# Reading a Helical Interface: A Minibinder Against a YpoC-like Protein

Near the end of the target's last helix sits a tyrosine, a broad aromatic ring with a polar tip. Around it lie small alanines, a greasy isoleucine and leucine, and several lysines; across the groove, the target's first helix adds a phenylalanine, a histidine and an aspartate. A binder here has to satisfy grease and charge side by side.

The target is a YpoC-like domain-containing protein from Bacillaceae, and the binder is a 69-residue minibinder. Every structure and every outcome below is computed, not measured.

Target sequence: MSRFHTDLFQAWKKKSPEIGLLFREKKYQQAVSPMQSNLKQFKQALALLNGTDESVLDVNTLKHKPINVVERMLYIEENLSQYHAFIQLQALYEELEKLYAKVAILEAYQE

Starting binder sequence: DDFTEEEREAIIKILKRWAEELLEEARRRGLEEEAKELVEKLYRALRSGDFVEFYITLQYFRSWLRRNQ

That tyrosine is the target's Tyr109. In the starting model, binder residues Glu7, Ala10 and Ile11 on helix 1 lean against it. On helix 3, Tyr55 covers target Ala101, Ala104 and Ile105, while Tyr60 reaches Gln10, Lys13 and Glu97. Each step below changes the current lead, the best design so far by prediction.

## Step 1: D1E, E7I, I56K

The D1E, E7I, I56K variant is thought to leave this binder far less able to bind the target, so the starting design remains the current lead. There, Asp1 in the N-terminal loop forms a salt bridge with target Lys102, Glu7 rests on Tyr109, and Ile56 on helix 3 covers Glu97, Lys98 and Ala101. The variant has no reliable modelled placement, so its new contacts can't be read. One possible factor is I56K, which brings a positive charge close to Lys98, but the three mutations can't be separated.

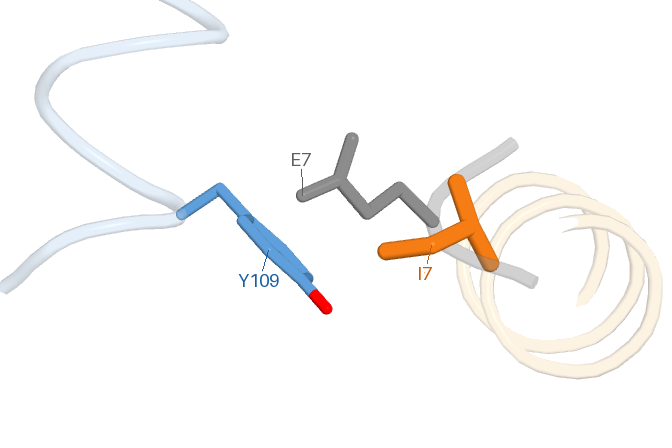
E7I beside target Tyr109, with the old side chain gray, the new one orange and the target blue, laid onto the earlier design's pose. Each close-up shows one of several predicted models, with close polar atoms joined by dashes; the text goes by what most predictions agree on, which may be fewer bonds.

## Step 2: E7D, Y55N

The model says E7D with Y55N greatly weakens the interface with the target, and the lead is unchanged. Glu7 touches Tyr109, and Asp7 would keep the charge on a shorter side chain. Tyr55 sits mid-helix 3 over Ala101, Ala104 and Ile105. Asparagine is small and polar, with no ring to cover that greasy patch, which may be why the model loses its grip on the complex.

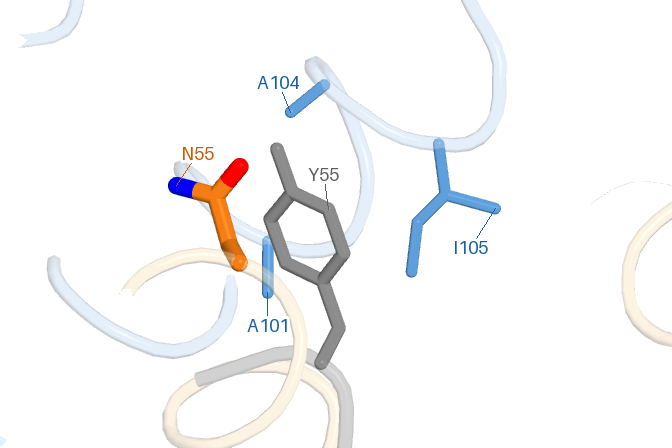
Y55N near target Ala101, Ala104 and Ile105.

## Step 3: F51I, Y55A

What F51I and Y55A do together, basically, is sharply reduce predicted binding; the lead stays put. Phe51, one turn before Tyr55 on helix 3, rests on Ile105, the same residue that Tyr55 helps cover. Both mutations stay nonpolar but remove an aromatic ring, and alanine is also much smaller. The likely cost is lost covering surface, though the model offers no trustworthy pose to confirm it.

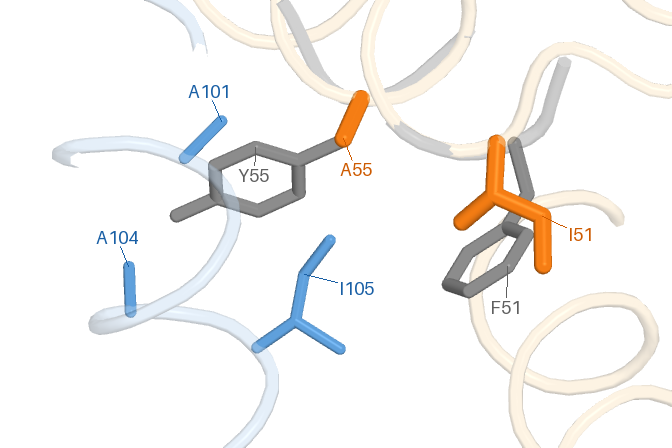
Y55A and F51I near target Ala101, Ala104 and Ile105, laid onto the earlier design's pose.

## Step 4: Y60E

Against the target, the Y60E variant is predicted to perform better than the current lead, and it takes over that role. Tyr60, toward the end of helix 3, touches Thr6, Gln10 and Glu97 and hydrogen-bonds with Lys13 and Glu97. Glu60 keeps only a faint brush with Gln10.

The local contacts therefore don't explain the gain. The binder also resettles: Ile14 and Trp18 now reach Ala108, and Val52 reaches Ala101, while Phe51 leaves Ile105 and Ile56 leaves Lys98 and Ala101. The new greasy contacts on helix 1 may compensate.

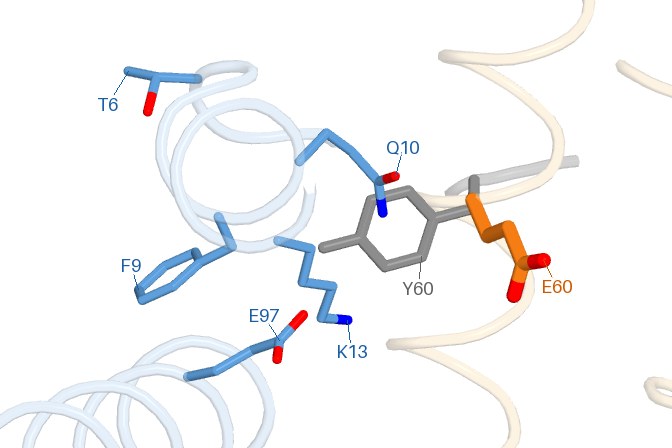
Y60E near target Thr6, Phe9, Gln10, Lys13 and Glu97.

## Step 5: I11V, Y55N, R66K

Per the model, I11V, Y55N and R66K together probably lower affinity for the target by a large margin, so the Y60E design remains the lead. Ile11 on helix 1 touches Ile105 and Tyr109; Tyr55 still covers the alanines and Ile105; Arg66, near the end of helix 3, forms a salt bridge with target Asp7. Valine and lysine are fairly conservative swaps. Asparagine is the sharpest change in character, a plausible but unproven culprit, since the modelled pose is uncertain.

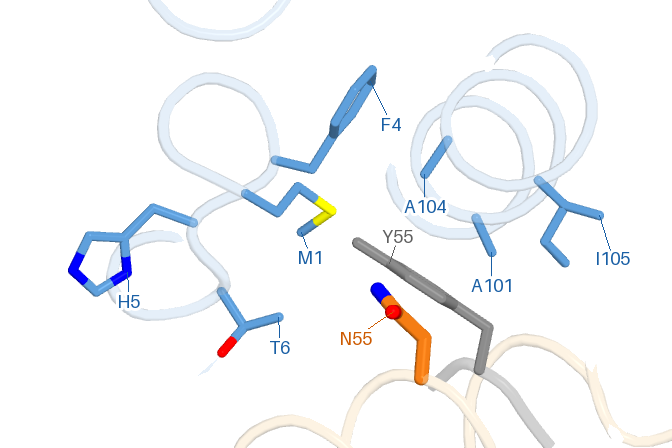
Y55N near target Met1, Phe4, His5, Thr6, Ala101, Ala104 and Ile105.

## Step 6: L15K, R66V

The L15K, R66V variant is thought to leave this binder far less able to bind the target, and it is set aside. Leu15 on helix 1 grazes Ile105, where lysine would put a charge beside grease. Arg66 pairs with Asp7, and valine can't form a salt bridge. Either loss could matter; without a dependable pose, the two stay entangled.

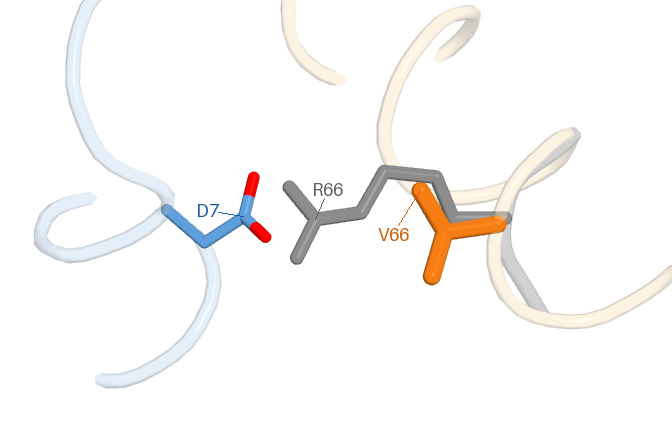
R66V near target Asp7, laid onto the earlier design's pose.

## Step 7: Y55F, S63A

The model says Y55F with S63A strengthens the interface with the target, and this pair becomes the current lead. Phe55 keeps the ring against Ala101 and Ala104, adds Phe4, and gives up Ile105. Ser63, two turns further along helix 3, rests on Gln10; Ala63 only skims Gln10 and Asp7.

Nearby, Gln59's side chain now hydrogen-bonds to the backbone of Phe4 and touches His5, and Arg62 hydrogen-bonds to His5. Dropping the tyrosine's hydroxyl probably suits these nonpolar neighbors, though S63A may share the credit.

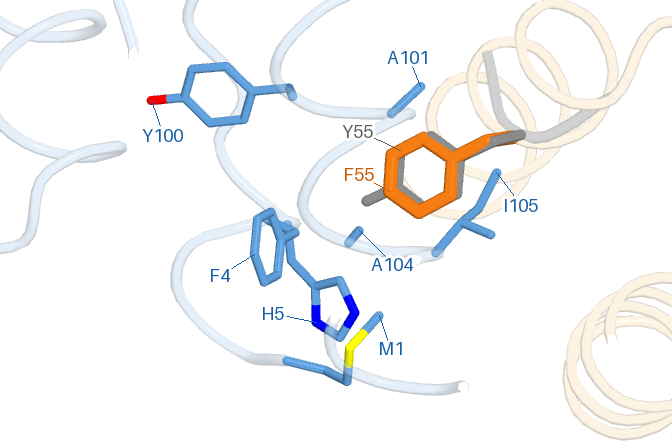
Y55F near target Met1, Phe4, His5, Tyr100, Ala101, Ala104 and Ile105.

## Step 8: E7D, R66K

What E7D and R66K do together, basically, is cut predicted binding heavily, so the lead holds. Glu7 leans on Tyr109. Arg66 now does two jobs, a salt bridge with Asp7 and a side-chain hydrogen bond to the backbone of His5. Both mutations preserve charge, so charge alone doesn't seem to be enough here; side-chain size and shape may matter too. No firm pose shows which change costs more.

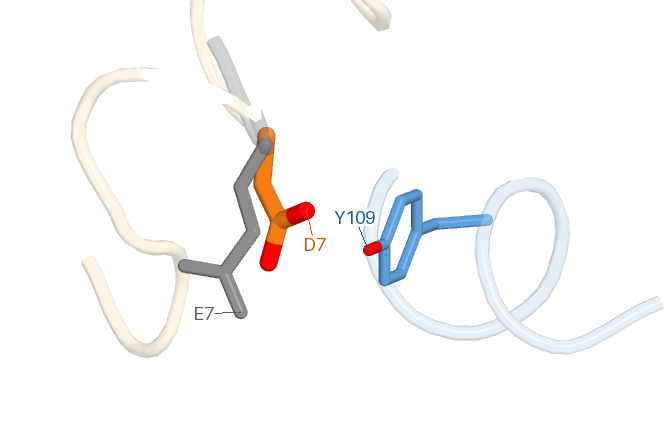
E7D near target Tyr109, laid onto the earlier design's pose.

## Step 9: Q59Y, R62N

Against the target, the Q59Y, R62N variant is predicted to perform far worse than the current lead, which is kept. Gln59 and Arg62, neighbors on helix 3, both touch His5; Gln59 also bonds to the Phe4 backbone, and Arg62 hydrogen-bonds to His5. Tyrosine is bulkier than glutamine, and asparagine is shorter than arginine and uncharged. Either could upset this corner, but the model can't place the variant securely.

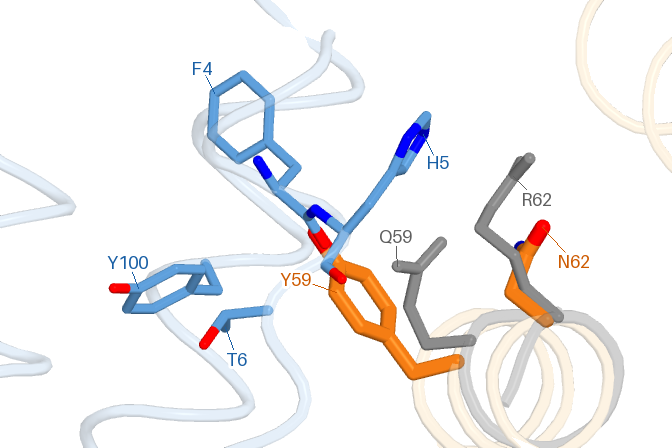
Q59Y and R62N near target Phe4, His5, Thr6 and Tyr100, laid onto the earlier design's pose.

## Step 10: I11W, F51V, A63Y

Per the model, I11W, F51V and A63Y together probably lower affinity for the target considerably, and the lead doesn't change. Ile11 rests on Ile105 and Tyr109, Phe51 grazes Ile105, and Ala63 lightly meets Asp7 and Gln10. Two of the mutations add large rings where smaller side chains sit, so crowding is a reasonable suspicion. The pose is too uncertain to test it.

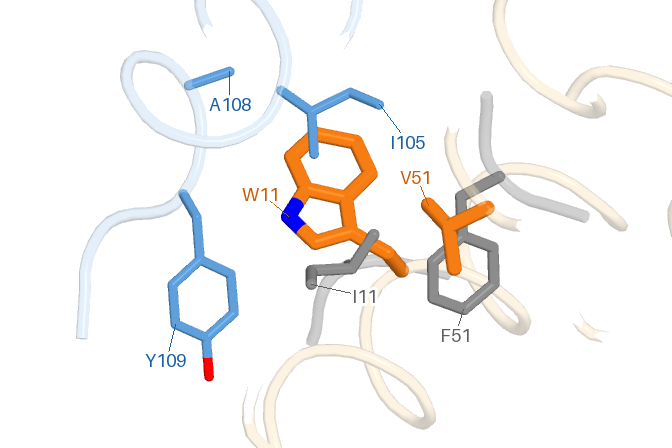
I11W and F51V near target Ile105, Ala108 and Tyr109.

## Step 11: A10D, V52L

The A10D, V52L variant is thought to leave this binder far less able to bind the target, so it goes no further. Ala10 on helix 1 sits against Tyr109. Val52 on helix 3 touches Lys98, Ala101 and Lys102, and leucine there is only modestly larger. A10D is the bigger change in character, putting a charge where a small nonpolar group rests on an aromatic ring. That may be the main cost, but the pair isn't separated and no clear pose emerges.

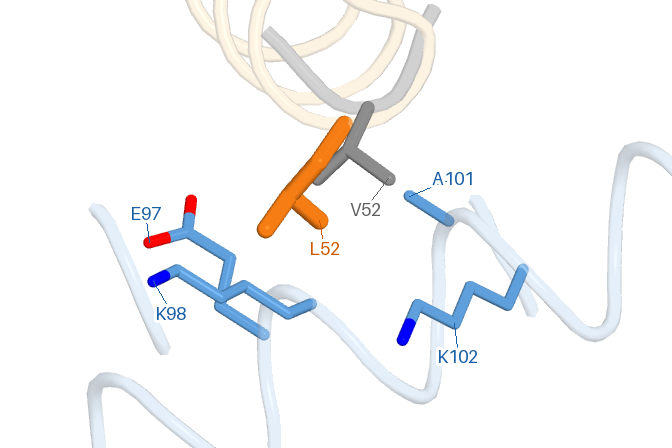
V52L near target Glu97, Lys98, Ala101 and Lys102, laid onto the earlier design's pose.

## Step 12: W64F

The model says W64F greatly weakens the interface with the target, leaving the lead as it was. This is a single mutation, yet residue 64 on helix 3 has no lasting contact with the target before or after. Elsewhere, Phe51 regains Ile105 and Gln59 loses its bond to the Phe4 backbone. These small shifts don't account for so large a drop. Trp64 may instead support the binder's own fold, a role that contact records can't show.

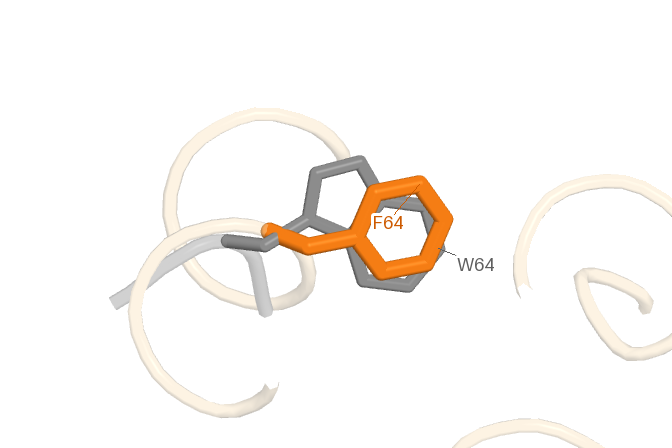
W64F on the binder, with no target residue close enough to be drawn.

## Step 13: I11Q, V52A, F55Y

What I11Q, V52A and F55Y do together, basically, is strongly reduce predicted binding, so the lead stays. Ile11 touches Ile105 and Tyr109; Val52 touches Lys98, Ala101 and Lys102; Phe55 covers Phe4, Ala101 and Ala104. Each mutation makes its spot more polar or smaller, which should suit greasy neighbors less well. The variant's own contacts can't be trusted, so the blame remains shared.

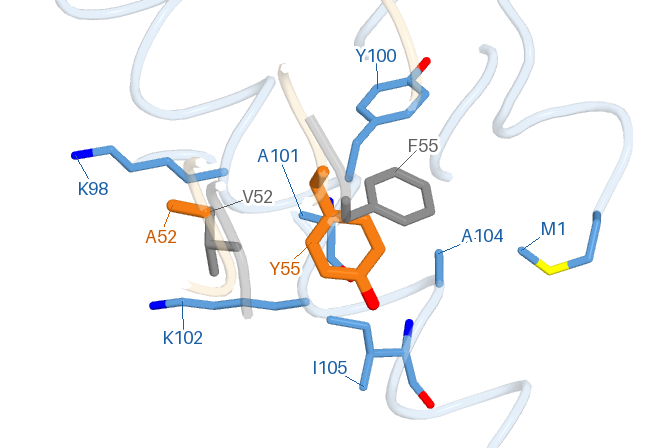
F55Y and V52A near target Met1, Lys98, Tyr100, Ala101, Lys102, Ala104 and Ile105, laid onto the earlier design's pose.

## Step 14: E7V, F55I, I56R

Against the target, the E7V, F55I, I56R variant is predicted to perform far worse than the current lead, and it is dropped. Glu7 meets Tyr109, Phe55 covers Phe4 and the two alanines, and Ile56 rests on Glu97. Isoleucine is greasy but has no ring, so grease alone may not be enough at position 55. That reading is tentative, with three mutations and no settled pose.

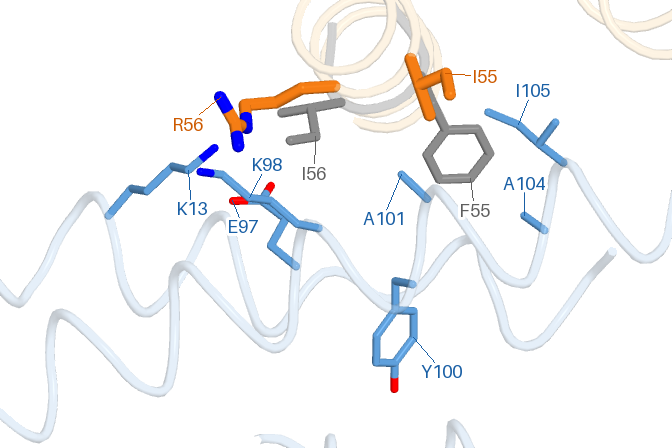
F55I and I56R near target Lys13, Glu97, Lys98, Tyr100, Ala101, Ala104 and Ile105, laid onto the earlier design's pose.

## Step 15: R62L

Per the model, R62L probably lowers affinity for the target by a wide margin, and the lead remains. Arg62 both touches and hydrogen-bonds to His5. Leu62 rests on Phe4 and Thr6 instead, since its side chain can't hydrogen-bond. Gln59 also leaves His5 and the Phe4 backbone for Phe4 and Thr6 side by side, Val52 loses Lys102, and Trp18 picks up Arg3. The lost polar link to His5 is the likeliest reason, and here the mutation stands alone.

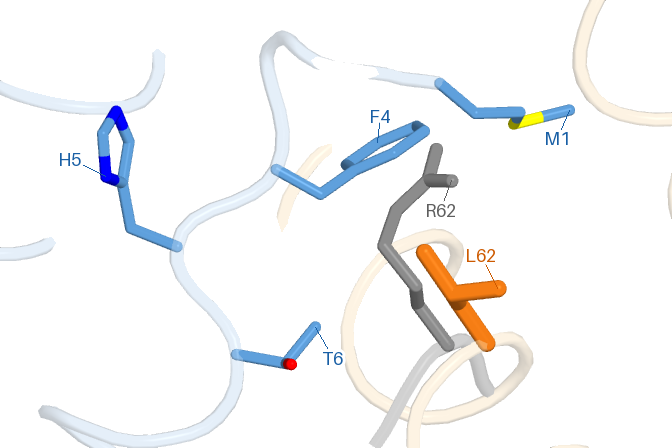
R62L near target Met1, Phe4, His5 and Thr6.

## Step 16: E7F, I14F, L15T

The E7F, I14F, L15T variant is thought to leave this binder far less able to bind the target, so the lead is retained. All three positions lie on helix 1: Glu7 against Tyr109, Ile14 against Ala108 and Tyr109, Leu15 against Ile105. Threonine is smaller and more polar than leucine, a poor trade beside isoleucine, while the two phenylalanines add bulk. The model finds no convincing arrangement, so no single cause stands out.

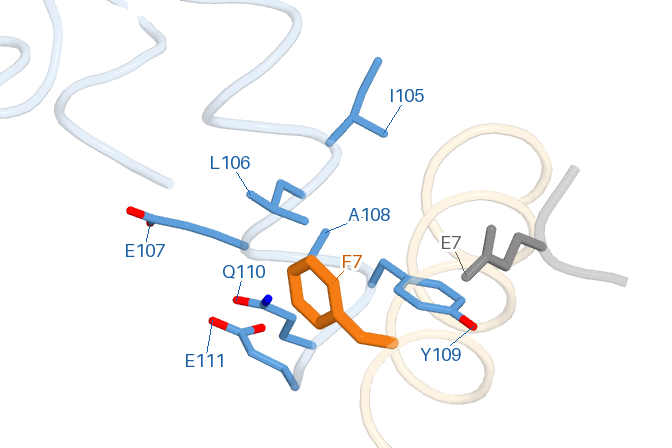
E7F near target Ile105, Leu106, Glu107, Ala108, Tyr109, Gln110 and Glu111, laid onto the earlier design's pose.

## Step 17: T4E, E9P, Q59M

The model says T4E, E9P and Q59M together greatly strengthen the interface with the target, and the variant becomes the current lead. Residue 4 in the loop and residue 9 early in helix 1 have no lasting target contact before or after. Met59 keeps touching His5 but gives up the bond to the Phe4 backbone.

Elsewhere, Asp2 forms a salt bridge with Lys102 and Phe3 reaches Ile105, while Val52 leaves Lys102. The better-anchored N-terminal loop may explain part of the gain, but which mutation is responsible remains open.

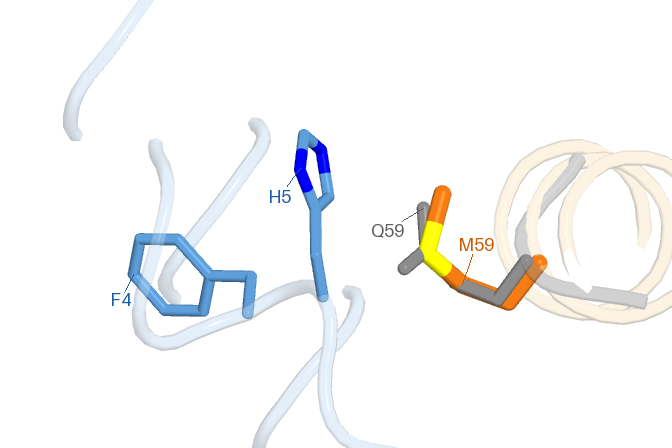
Q59M near target Phe4 and His5.

This last variant is the overall best, predicted to bind far better than the starting design.

Final binder sequence: DDFEEEERPAIIKILKRWAEELLEEARRRGLEEEAKELVEKLYRALRSGDFVEFFITLMEFRAWLRRNQ

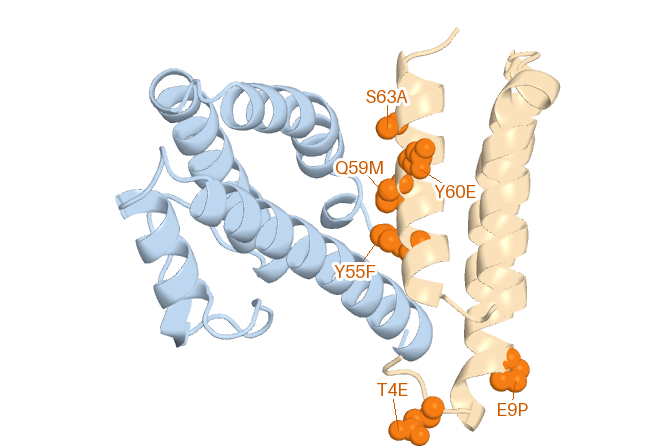
The whole final complex, with the target pale blue, the binder pale orange and the side chains that differ from the start shown as orange spheres.

## What this target wants from a binder

The predictions favor a greasy helix 1 laid along the target's last helix. Ala10, Ile11, Ile14, Leu15 and Trp18 meet Ile105, Ala108 and Tyr109, with Glu7 also on Tyr109. Polar, charged or oversized replacements here all accompany large predicted losses, though always in groups.

On helix 3, position 55 favors an aromatic ring, preferably phenylalanine, over the two alanines; asparagine, alanine, isoleucine and a return to tyrosine all sit in weaker combinations. Val52 and Ile56 are best left nonpolar. Arg62 facing His5 has the clearest support, since leucine alone does serious predicted harm. Arg66 facing Asp7 looks valuable, and even lysine appears in losing combinations. Methionine is acceptable at 59, and a small residue seems to suit 63.

In the N-terminal loop, an acid near Lys102 and a phenylalanine near Ile105 and Leu106 are favored. Two single mutations add a caution: Glu60 is predicted to beat a tyrosine with far more contacts, and Trp64 matters without touching the target. Contact counting alone is a poor guide.